Designing a nanobody against a DNA ligase BRCT domain

The target is the BRCT domain of DNA ligase from Kocuria rhizophila: STPRTLEGVTVVVTGSLEGYSRDSAKEAILKRGGKASGSVSKKTHFLVAGDNAGTKLDKAESLGVPVLDEAGFEQLLAQGPEAFGDRADA

The starting nanobody, numbered sequentially along its chain, is: EVQLVESGGGLVQPGGSLTLSCAASGFTSSRYMDAWYRQAPGKKRELVAAIWIHGAIRYMDSVKGRFTISRDNAKNSVYLQMNSLRAEDTAVYYCARIIFGRTVSPSWGQGTLVTVSS

Here is the predicted structure of the unmutated complex.
């Protein structure tokens, strides 16, 4: 019954998140139809960066891949990329 | 600020084709995606297609194979080629540029109406 908000969306998670382990972040993405990748590429739609994100953050910046914090990850999981277009009141 | 102007909407018969255009102007950061959203009467606004600055593309399932998003960086313009149109594609179509800086900052066009009716 989990909505598939991330169908066709590739996400890389890096660093430490407060509310997610490495495995639970991956599971959250997969349950919603997304792809959890270990590396940032031109096919990556979002990087989710926690603490100590390292070189993946640098790569996302060089490629122009959007970088989300954990709050942005929660929004992405709940509503998919549509969330960022509907946040006029945020 | 980015300003967006849509064009190309209109009345078309089922099975027909239409090309939407979105001209962007103003200041732009280096991390953004351009997108087409649509909103039919009584329904939520939904993402139709998106193209990231680095080239990644996403379509909603119901338009895959029928719609094509593209971008011309020299003209700072985004296009939506819509083929095999159906009555359920009837909506106001909005162009958006979503900038991912310290905060997520969407900019919206005024919308262009697409009506698919026999």
């Amino acid at each position: 019954s989990t909505p598939r908000t991330l169908e066709g969306v590739t996400v890389v998670v890096t660093g430490s998140l407060e509310g997610y382990s490495r495995d639970s972040a991956k599971e959250a993405i997969l349950k919603r139809g997304g792809k959890a990748s270990g590396s940032v590429s031109k096919k990556t739609h979002f990087l989710v960066a926690g603490d100590n994100a390292g070189t993946k953050l640098d790569k996302a910046e060089s490629l122009g891949v959007p970088v989300l914090d954990e709050a942005g990850f929660e929004q992405l999981l709940a509503q998919g990329p549509e969330a960022f277009g509907d946040r006029a009141d945020a | 600020e980015v300003q967006l102007v849509e064009s190309g909407g209109g009345l078309v018969q089922p099975g027909g084709s239409l090309t939407l255009s979105c001209a962007a102007s103003g200041f732009t950061s280096s991390r953004y995606m351009d997108a087409w959203y649509r909103q039919a009467p009584g329904k939520k606004r939904e993402l139709v297609a998106a193209i990231w600055i680095h080239g990644a593309i996403r379509y909603m399932d119901s338009v895959k194979g029928r719609f094509t998003i593209s971008r011309d960086n020299a003209k700072n313009s985004v296009y939506l080629q819509m083929n095999s149109l159906r009555a359920e594609d009837t909506a106001v179509y909005y162009c958006a540029r979503i900038i991912f800086g310290r905060t997520v900052s969407p900019s919206w066009g005024q919308g262009t109406l697409v009506t698919v009716s026999s």

All structures and effects on binding described here are computed, not measured.

In which direction does the first round's mutation, F100V in the binder's CDR3, push predicted binding? Downward. Neither the starting design nor the variant can be placed reliably on the target, so contacts cannot explain the drop. The starting design remains the running best.

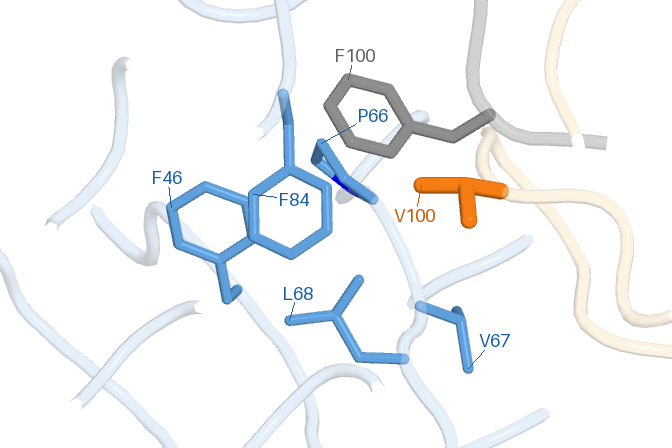
F100V near target Phe46, Pro66, Leu68 and Phe84, with the old side chain gray, the new one orange and target residues blue. Throughout, dashed lines are the polar contacts of just the one model drawn; only those that persist from model to model count as bonds in the text.

Does I57T, in CDR2, sacrifice predicted binding strength? No, strength improves, and the mutation is carried forward. The nanobody now takes a definite position on the target. Its smaller, more polar Thr57 only grazes target His45, too little contact to explain the gain.

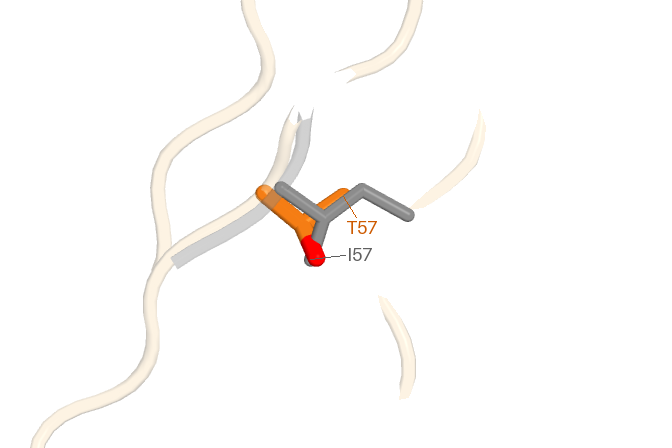
I57T, with no target residue near enough to be drawn.

Is modelled binding diminished in the F100I variant? Yes, greatly. In the running best, Phe100 of CDR3 rests against a hydrophobic patch formed by target Phe46, Pro66, Leu68 and Phe84. With isoleucine, no reliable complex emerges, suggesting that the patch needs a broad ring as well as nonpolar character.

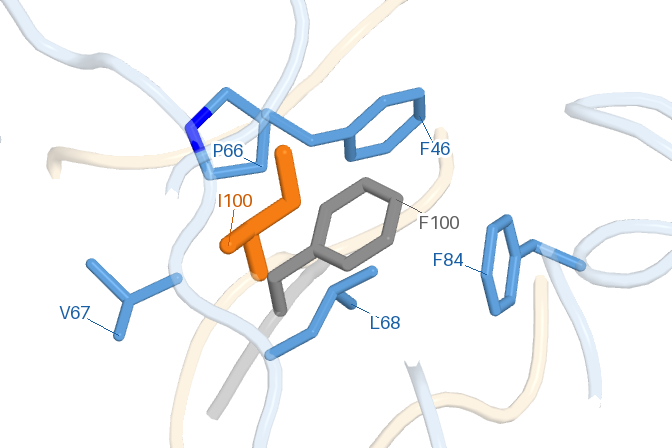
F100I laid onto the earlier design's pose, beside target Phe46, Pro66, Leu68 and Phe84.

Is W52R, in CDR2, likely to make the binder stickier? No, it is predicted to be far less sticky. Binder Trp52 lies against target His45, Phe46, Pro66 and Pro81 and hydrogen-bonds to the His45 backbone. The arginine variant has no clear placement, probably because a flexible, charged chain suits this largely nonpolar surface poorly.

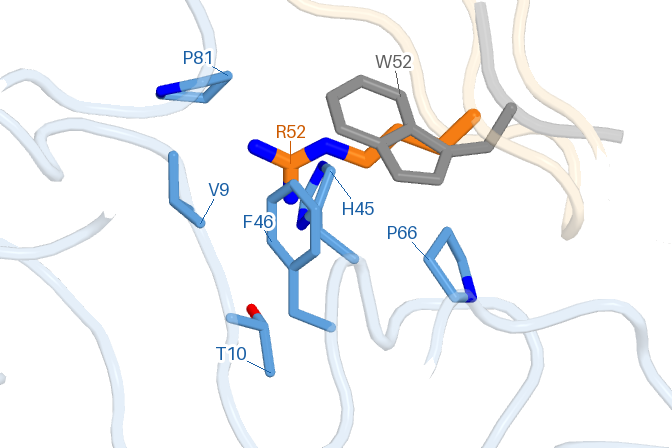
W52R laid onto the earlier design's pose, beside target His45, Phe46, Pro66 and Pro81.

Which way does R31I, in CDR1, move computed binding? Sharply upward, and it joins I57T in the running best. Binder Arg31 forms a salt bridge with target Glu61 and touches Val67, whereas isoleucine settles against target Gly64, Val65 and Pro66. Elsewhere, the binder's Thr57 backbone gains a hydrogen bond to target His45, and its Pro106 meets target Gly85. A nonpolar fit along this target loop appears to be worth more than the salt bridge.

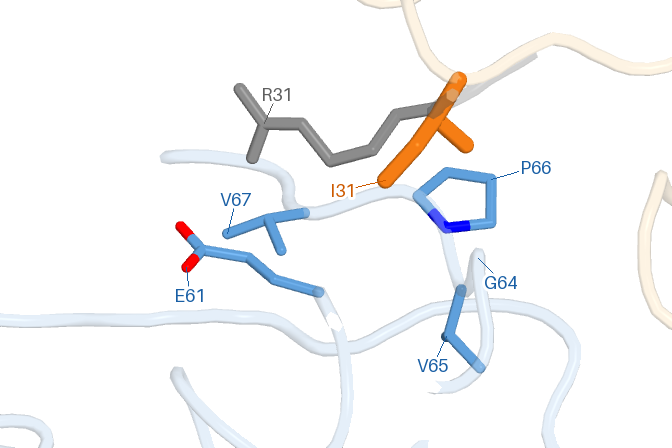
R31I with target Glu61, Gly64, Val65, Pro66 and Val67.

Does I31P give up binding strength in the prediction? Yes, strength is lost. Proline touches the same target residues as isoleucine, Gly64, Val65 and Pro66, and binder Met33 gains contact with target Pro81. The contacts do not explain the loss, though proline's restricted backbone may suit CDR1 poorly.

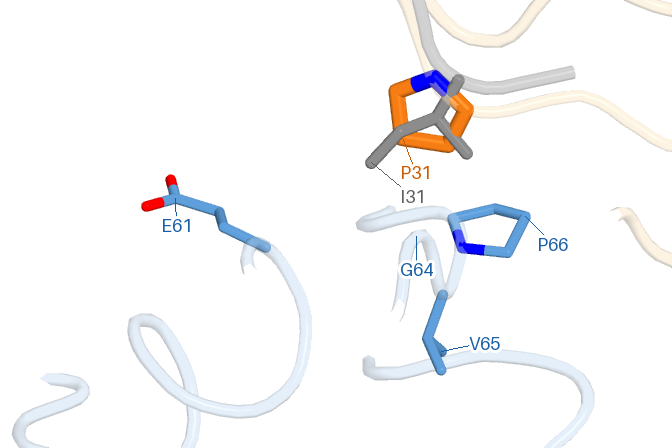
I31P with target Glu61, Gly64, Val65 and Pro66.

Is predicted binding diminished by R58Y, in CDR2? No, it is greatly enhanced, and the running best now carries I57T, R31I and R58Y. Both side chains lie against target Val9 and Pro81. Arginine's hydrogen bonds to the backbone of target Thr5 and Glu7 disappear, as does the contact of binder Ile53 with target Gly64. The gain is not evident from the contacts alone, but an uncharged ring may suit the nonpolar valine and proline better.

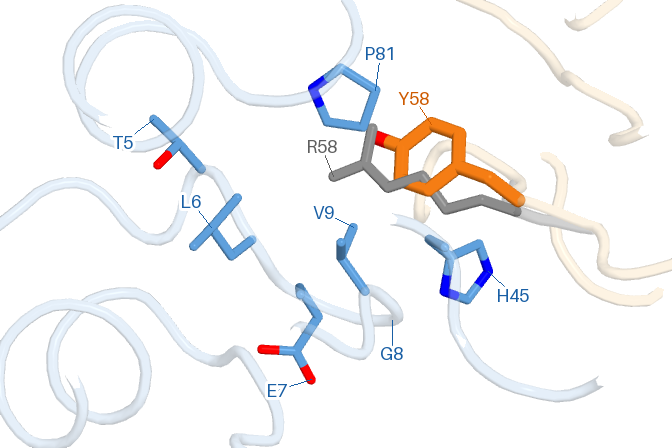
R58Y with target Thr5, Glu7, Val9 and Pro81.

Is F100V, made this round in the new running best, expected to give a stickier binder? No, a much less sticky one. Of the target's Phe46, Pro66, Leu68 and Phe84, valine reaches only Pro66, apparently being too short to span the patch. Binder Tyr37 also loses its packing against target Glu82, while binder His54 gains a hydrogen bond to the backbone of target Lys42.

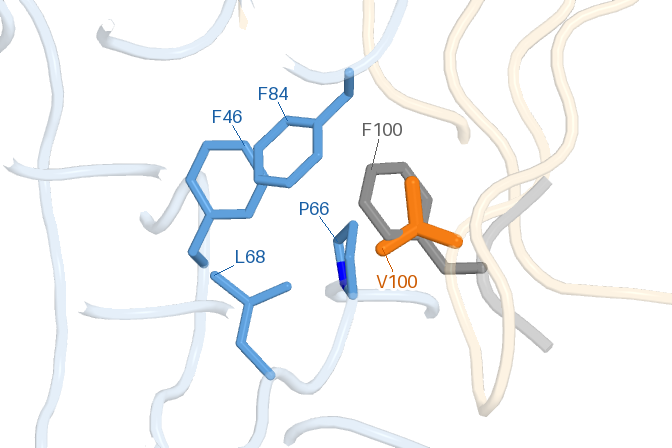
F100V with target Phe46, Pro66, Leu68 and Phe84.

In which direction does H54E, in CDR2, push modelled binding? Steeply downward. Binder His54 touches target Lys42 and Val65 and hydrogen-bonds to the Thr44 backbone, while the variant cannot be positioned with confidence. Glutamate might seem a natural partner for the lysine, but it has no ring and normally cannot donate a side-chain hydrogen bond, and either difference may matter.

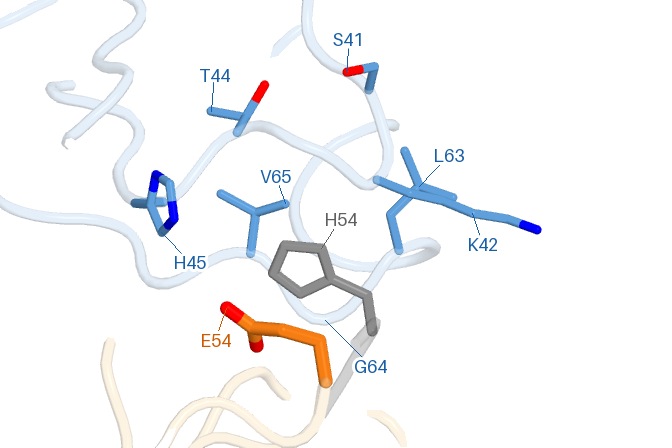
H54E with target Lys42, Thr44, His45 and Val65.

Does I31T sacrifice computed binding strength? No, strength is roughly preserved, although the running best keeps isoleucine. Threonine holds on to target Gly64 and Pro66 but no longer reaches Val65, which suggests that this contact is dispensable and that CDR1 tolerates a small polar group here.

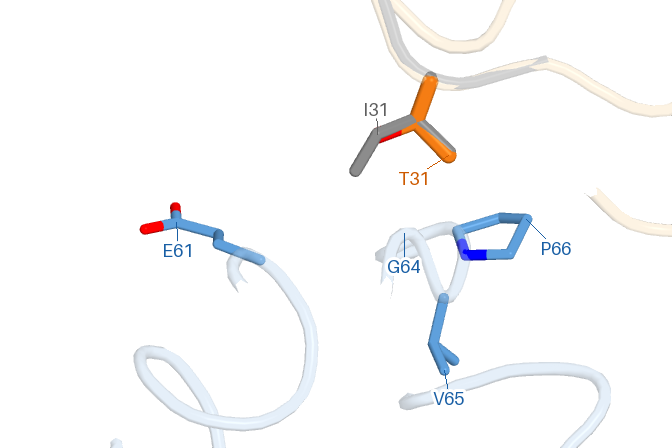
I31T with target Glu61, Gly64, Val65 and Pro66.

Is predicted binding diminished in the W52L variant? Yes, severely. Leucine still touches target His45 and Pro66, but tryptophan's contact with Phe46 and its hydrogen bond to the His45 backbone are gone, and the nanobody shifts on the target. Being hydrophobic seems insufficient at this position.

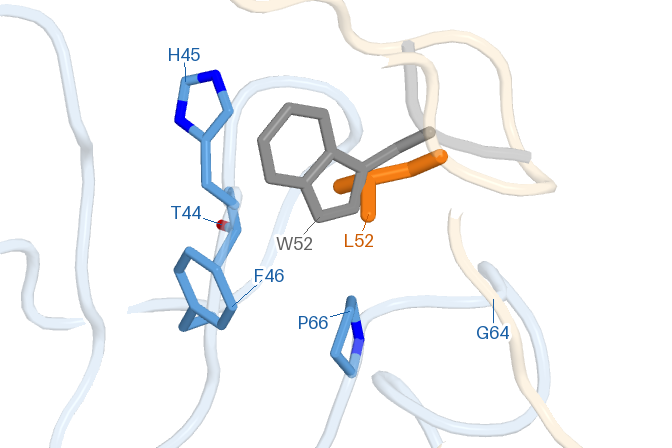
W52L with target His45, Phe46 and Pro66.

Is W52F likely to make the binder stickier? No, predicted binding is about unchanged, and Trp52 stays. Phenylalanine also lacks the hydrogen bond, yet it keeps contact with target His45, Phe46 and Pro66. Set beside leucine, this suggests that a ring reaching Phe46 matters more than the bond. New contacts may also compensate, as binder Ile53 touches target Gly64 and binder His54 hydrogen-bonds to that glycine's backbone.

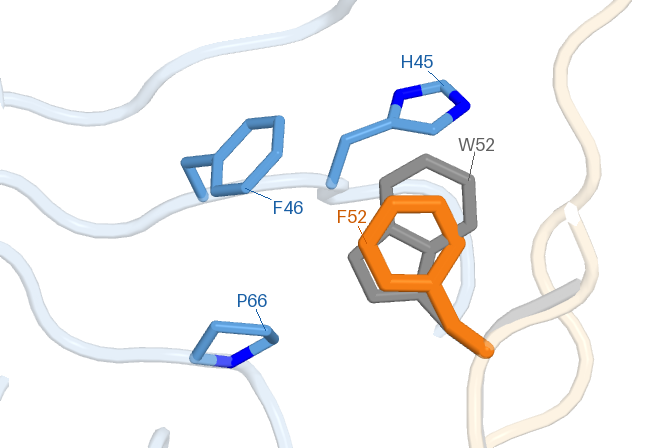
W52F with target His45, Phe46 and Pro66.

Where does I98W, in CDR3, send computed binding? Far downward. Binder Ile98 touches target Phe84, and tryptophan keeps that contact while adding one with Gly85 and a hydrogen bond to the Phe84 backbone. Binder Ile53 and His54 also gain contacts with target Gly64. However, the binder's framework Tyr37 loses its hydrogen bond and packing with target Glu82, and its Pro106 leaves Gly85. The bulky ring probably gains its contacts at its neighbours' expense.

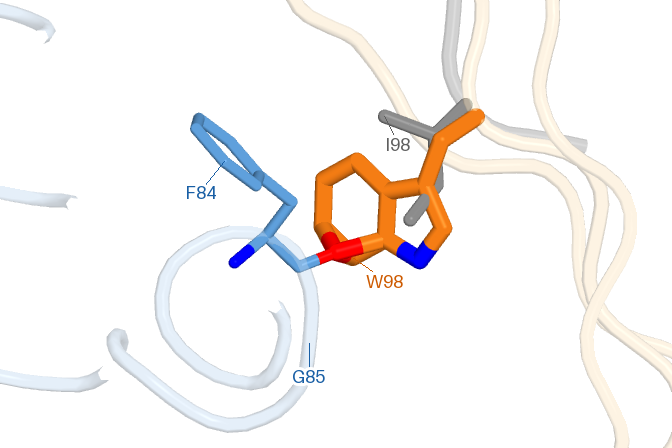
I98W with target Phe84 and Gly85.

Does I31V cost any predicted binding strength? No, it holds about level, and the running best is unchanged. Like threonine, valine keeps target Gly64 and Pro66 and loses Val65, while binder Ile53 picks up contact with Gly64. A smaller branched side chain appears sufficient here.

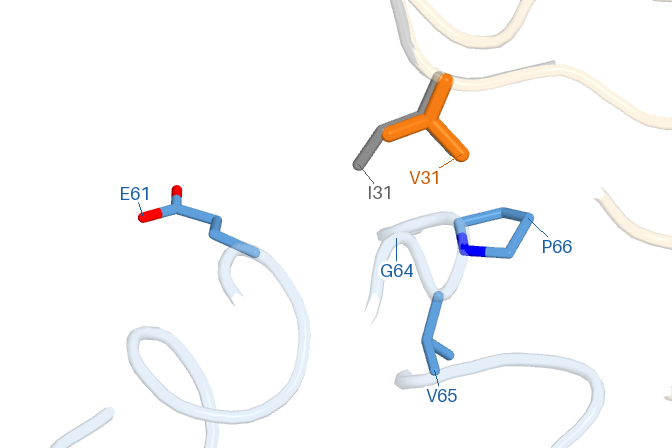
I31V with target Glu61, Gly64, Val65 and Pro66.

Is modelled binding diminished in the W52H variant? Yes, greatly. Tryptophan covers target His45, Phe46 and Pro66, whereas histidine yields no dependable arrangement to inspect. Although histidine is aromatic, its ring may be too small and polar to serve as phenylalanine does.

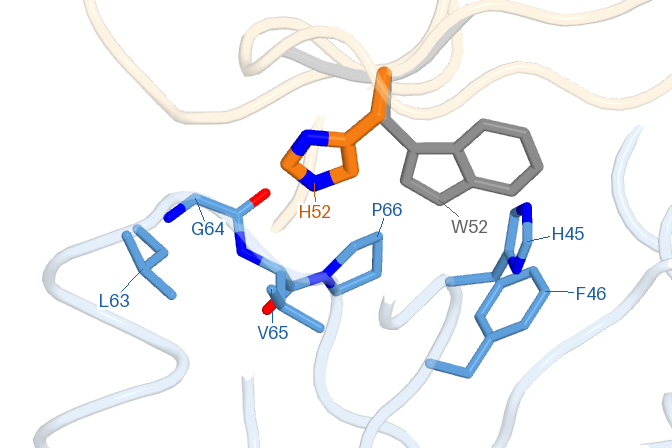
W52H laid onto the earlier design's pose, beside target His45, Phe46 and Pro66.

Is Y58F expected to make the binder stickier? No, it is likely about as sticky as before, and Tyr58 is retained. Both rings rest on target Val9 and Pro81, so the tyrosine hydroxyl appears to contribute little.

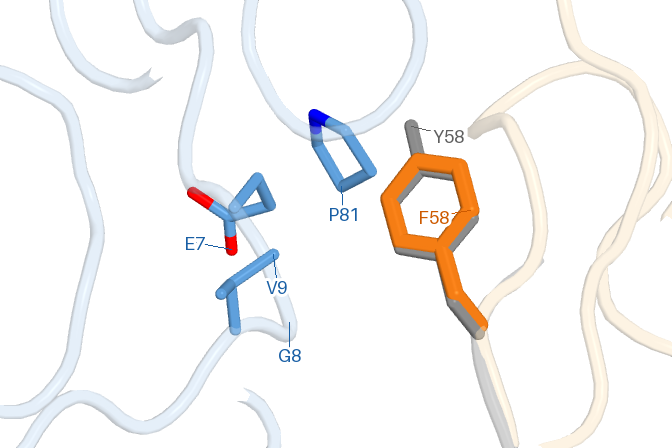
Y58F with target Glu7, Gly8, Val9 and Pro81.

In which direction does W52I push predicted binding? Strongly downward. Like leucine, isoleucine keeps target His45 and Pro66 but loses Phe46 and the hydrogen bond to His45. Binder Ile53, His54 and Ala56 gain contacts with target Gly64, Leu63 and His45, respectively, but these apparently cannot replace the ring.

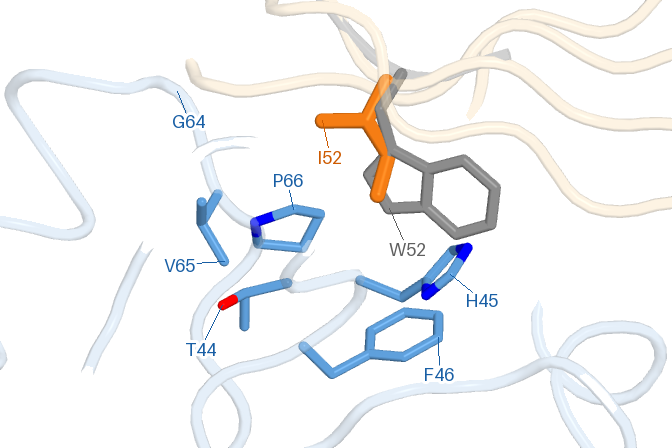
W52I with target His45, Phe46, Gly64 and Pro66.

Does W52V sacrifice modelled binding strength? Yes, a great deal. Of tryptophan's target partners, valine retains only Pro66, and the nanobody changes position. Binder Tyr37 loses its packing against target Glu82, and binder His54 loses both target Lys42 and the hydrogen bond to Thr44. A large ring at position 52 may therefore help seat the wider interface.

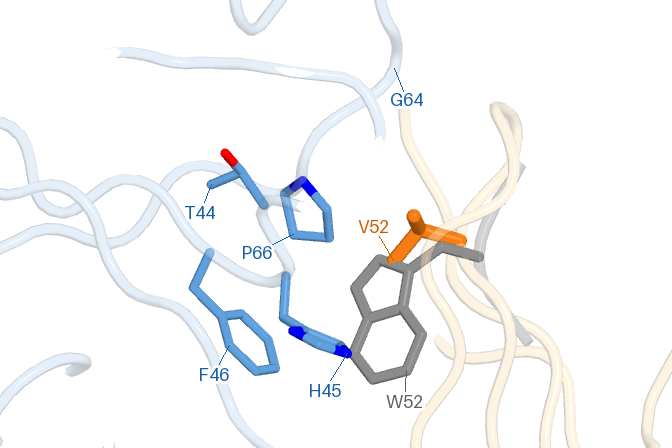
W52V with target Thr44, His45, Phe46 and Pro66.

The best design overall combines R31I, I57T and R58Y, has a confidently modelled interface, and is predicted to bind far better than the start: EVQLVESGGGLVQPGGSLTLSCAASGFTSSIYMDAWYRQAPGKKRELVAAIWIHGATYYMDSVKGRFTISRDNAKNSVYLQMNSLRAEDTAVYYCARIIFGRTVSPSWGQGTLVTVSS

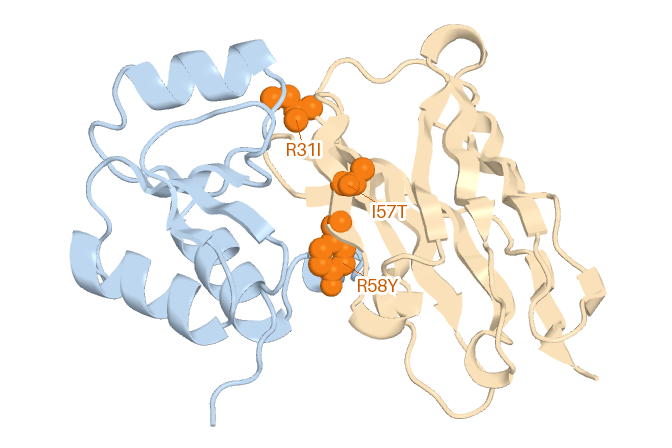
The whole final complex, with the target pale blue, the binder pale orange and the side chains that differ from the start as orange spheres.

The predictions favor large, mostly nonpolar aromatic rings around target Phe46 and Pro66. At binder position 52, that means tryptophan or phenylalanine, since arginine, histidine and the aliphatic residues tried all fare much worse. At position 100, phenylalanine also reaches target Leu68 and Phe84, and neither valine nor isoleucine replaces it.

They also favor uncharged side chains over arginine at binder positions 58 and 31. Position 58 takes tyrosine or phenylalanine against target Val9 and Pro81. Position 31 takes isoleucine, valine or threonine against target Gly64 and Pro66, with proline best avoided. Elsewhere in the binder, threonine is preferred to isoleucine at 57, histidine to glutamate at 54, and isoleucine to tryptophan at 98, where extra bulk appears to disturb the hold of Tyr37 and Pro106 on target Glu82 and Gly85. Across the site, predicted binding seems to depend more on well-fitted nonpolar surfaces than on added charges or hydrogen bonds.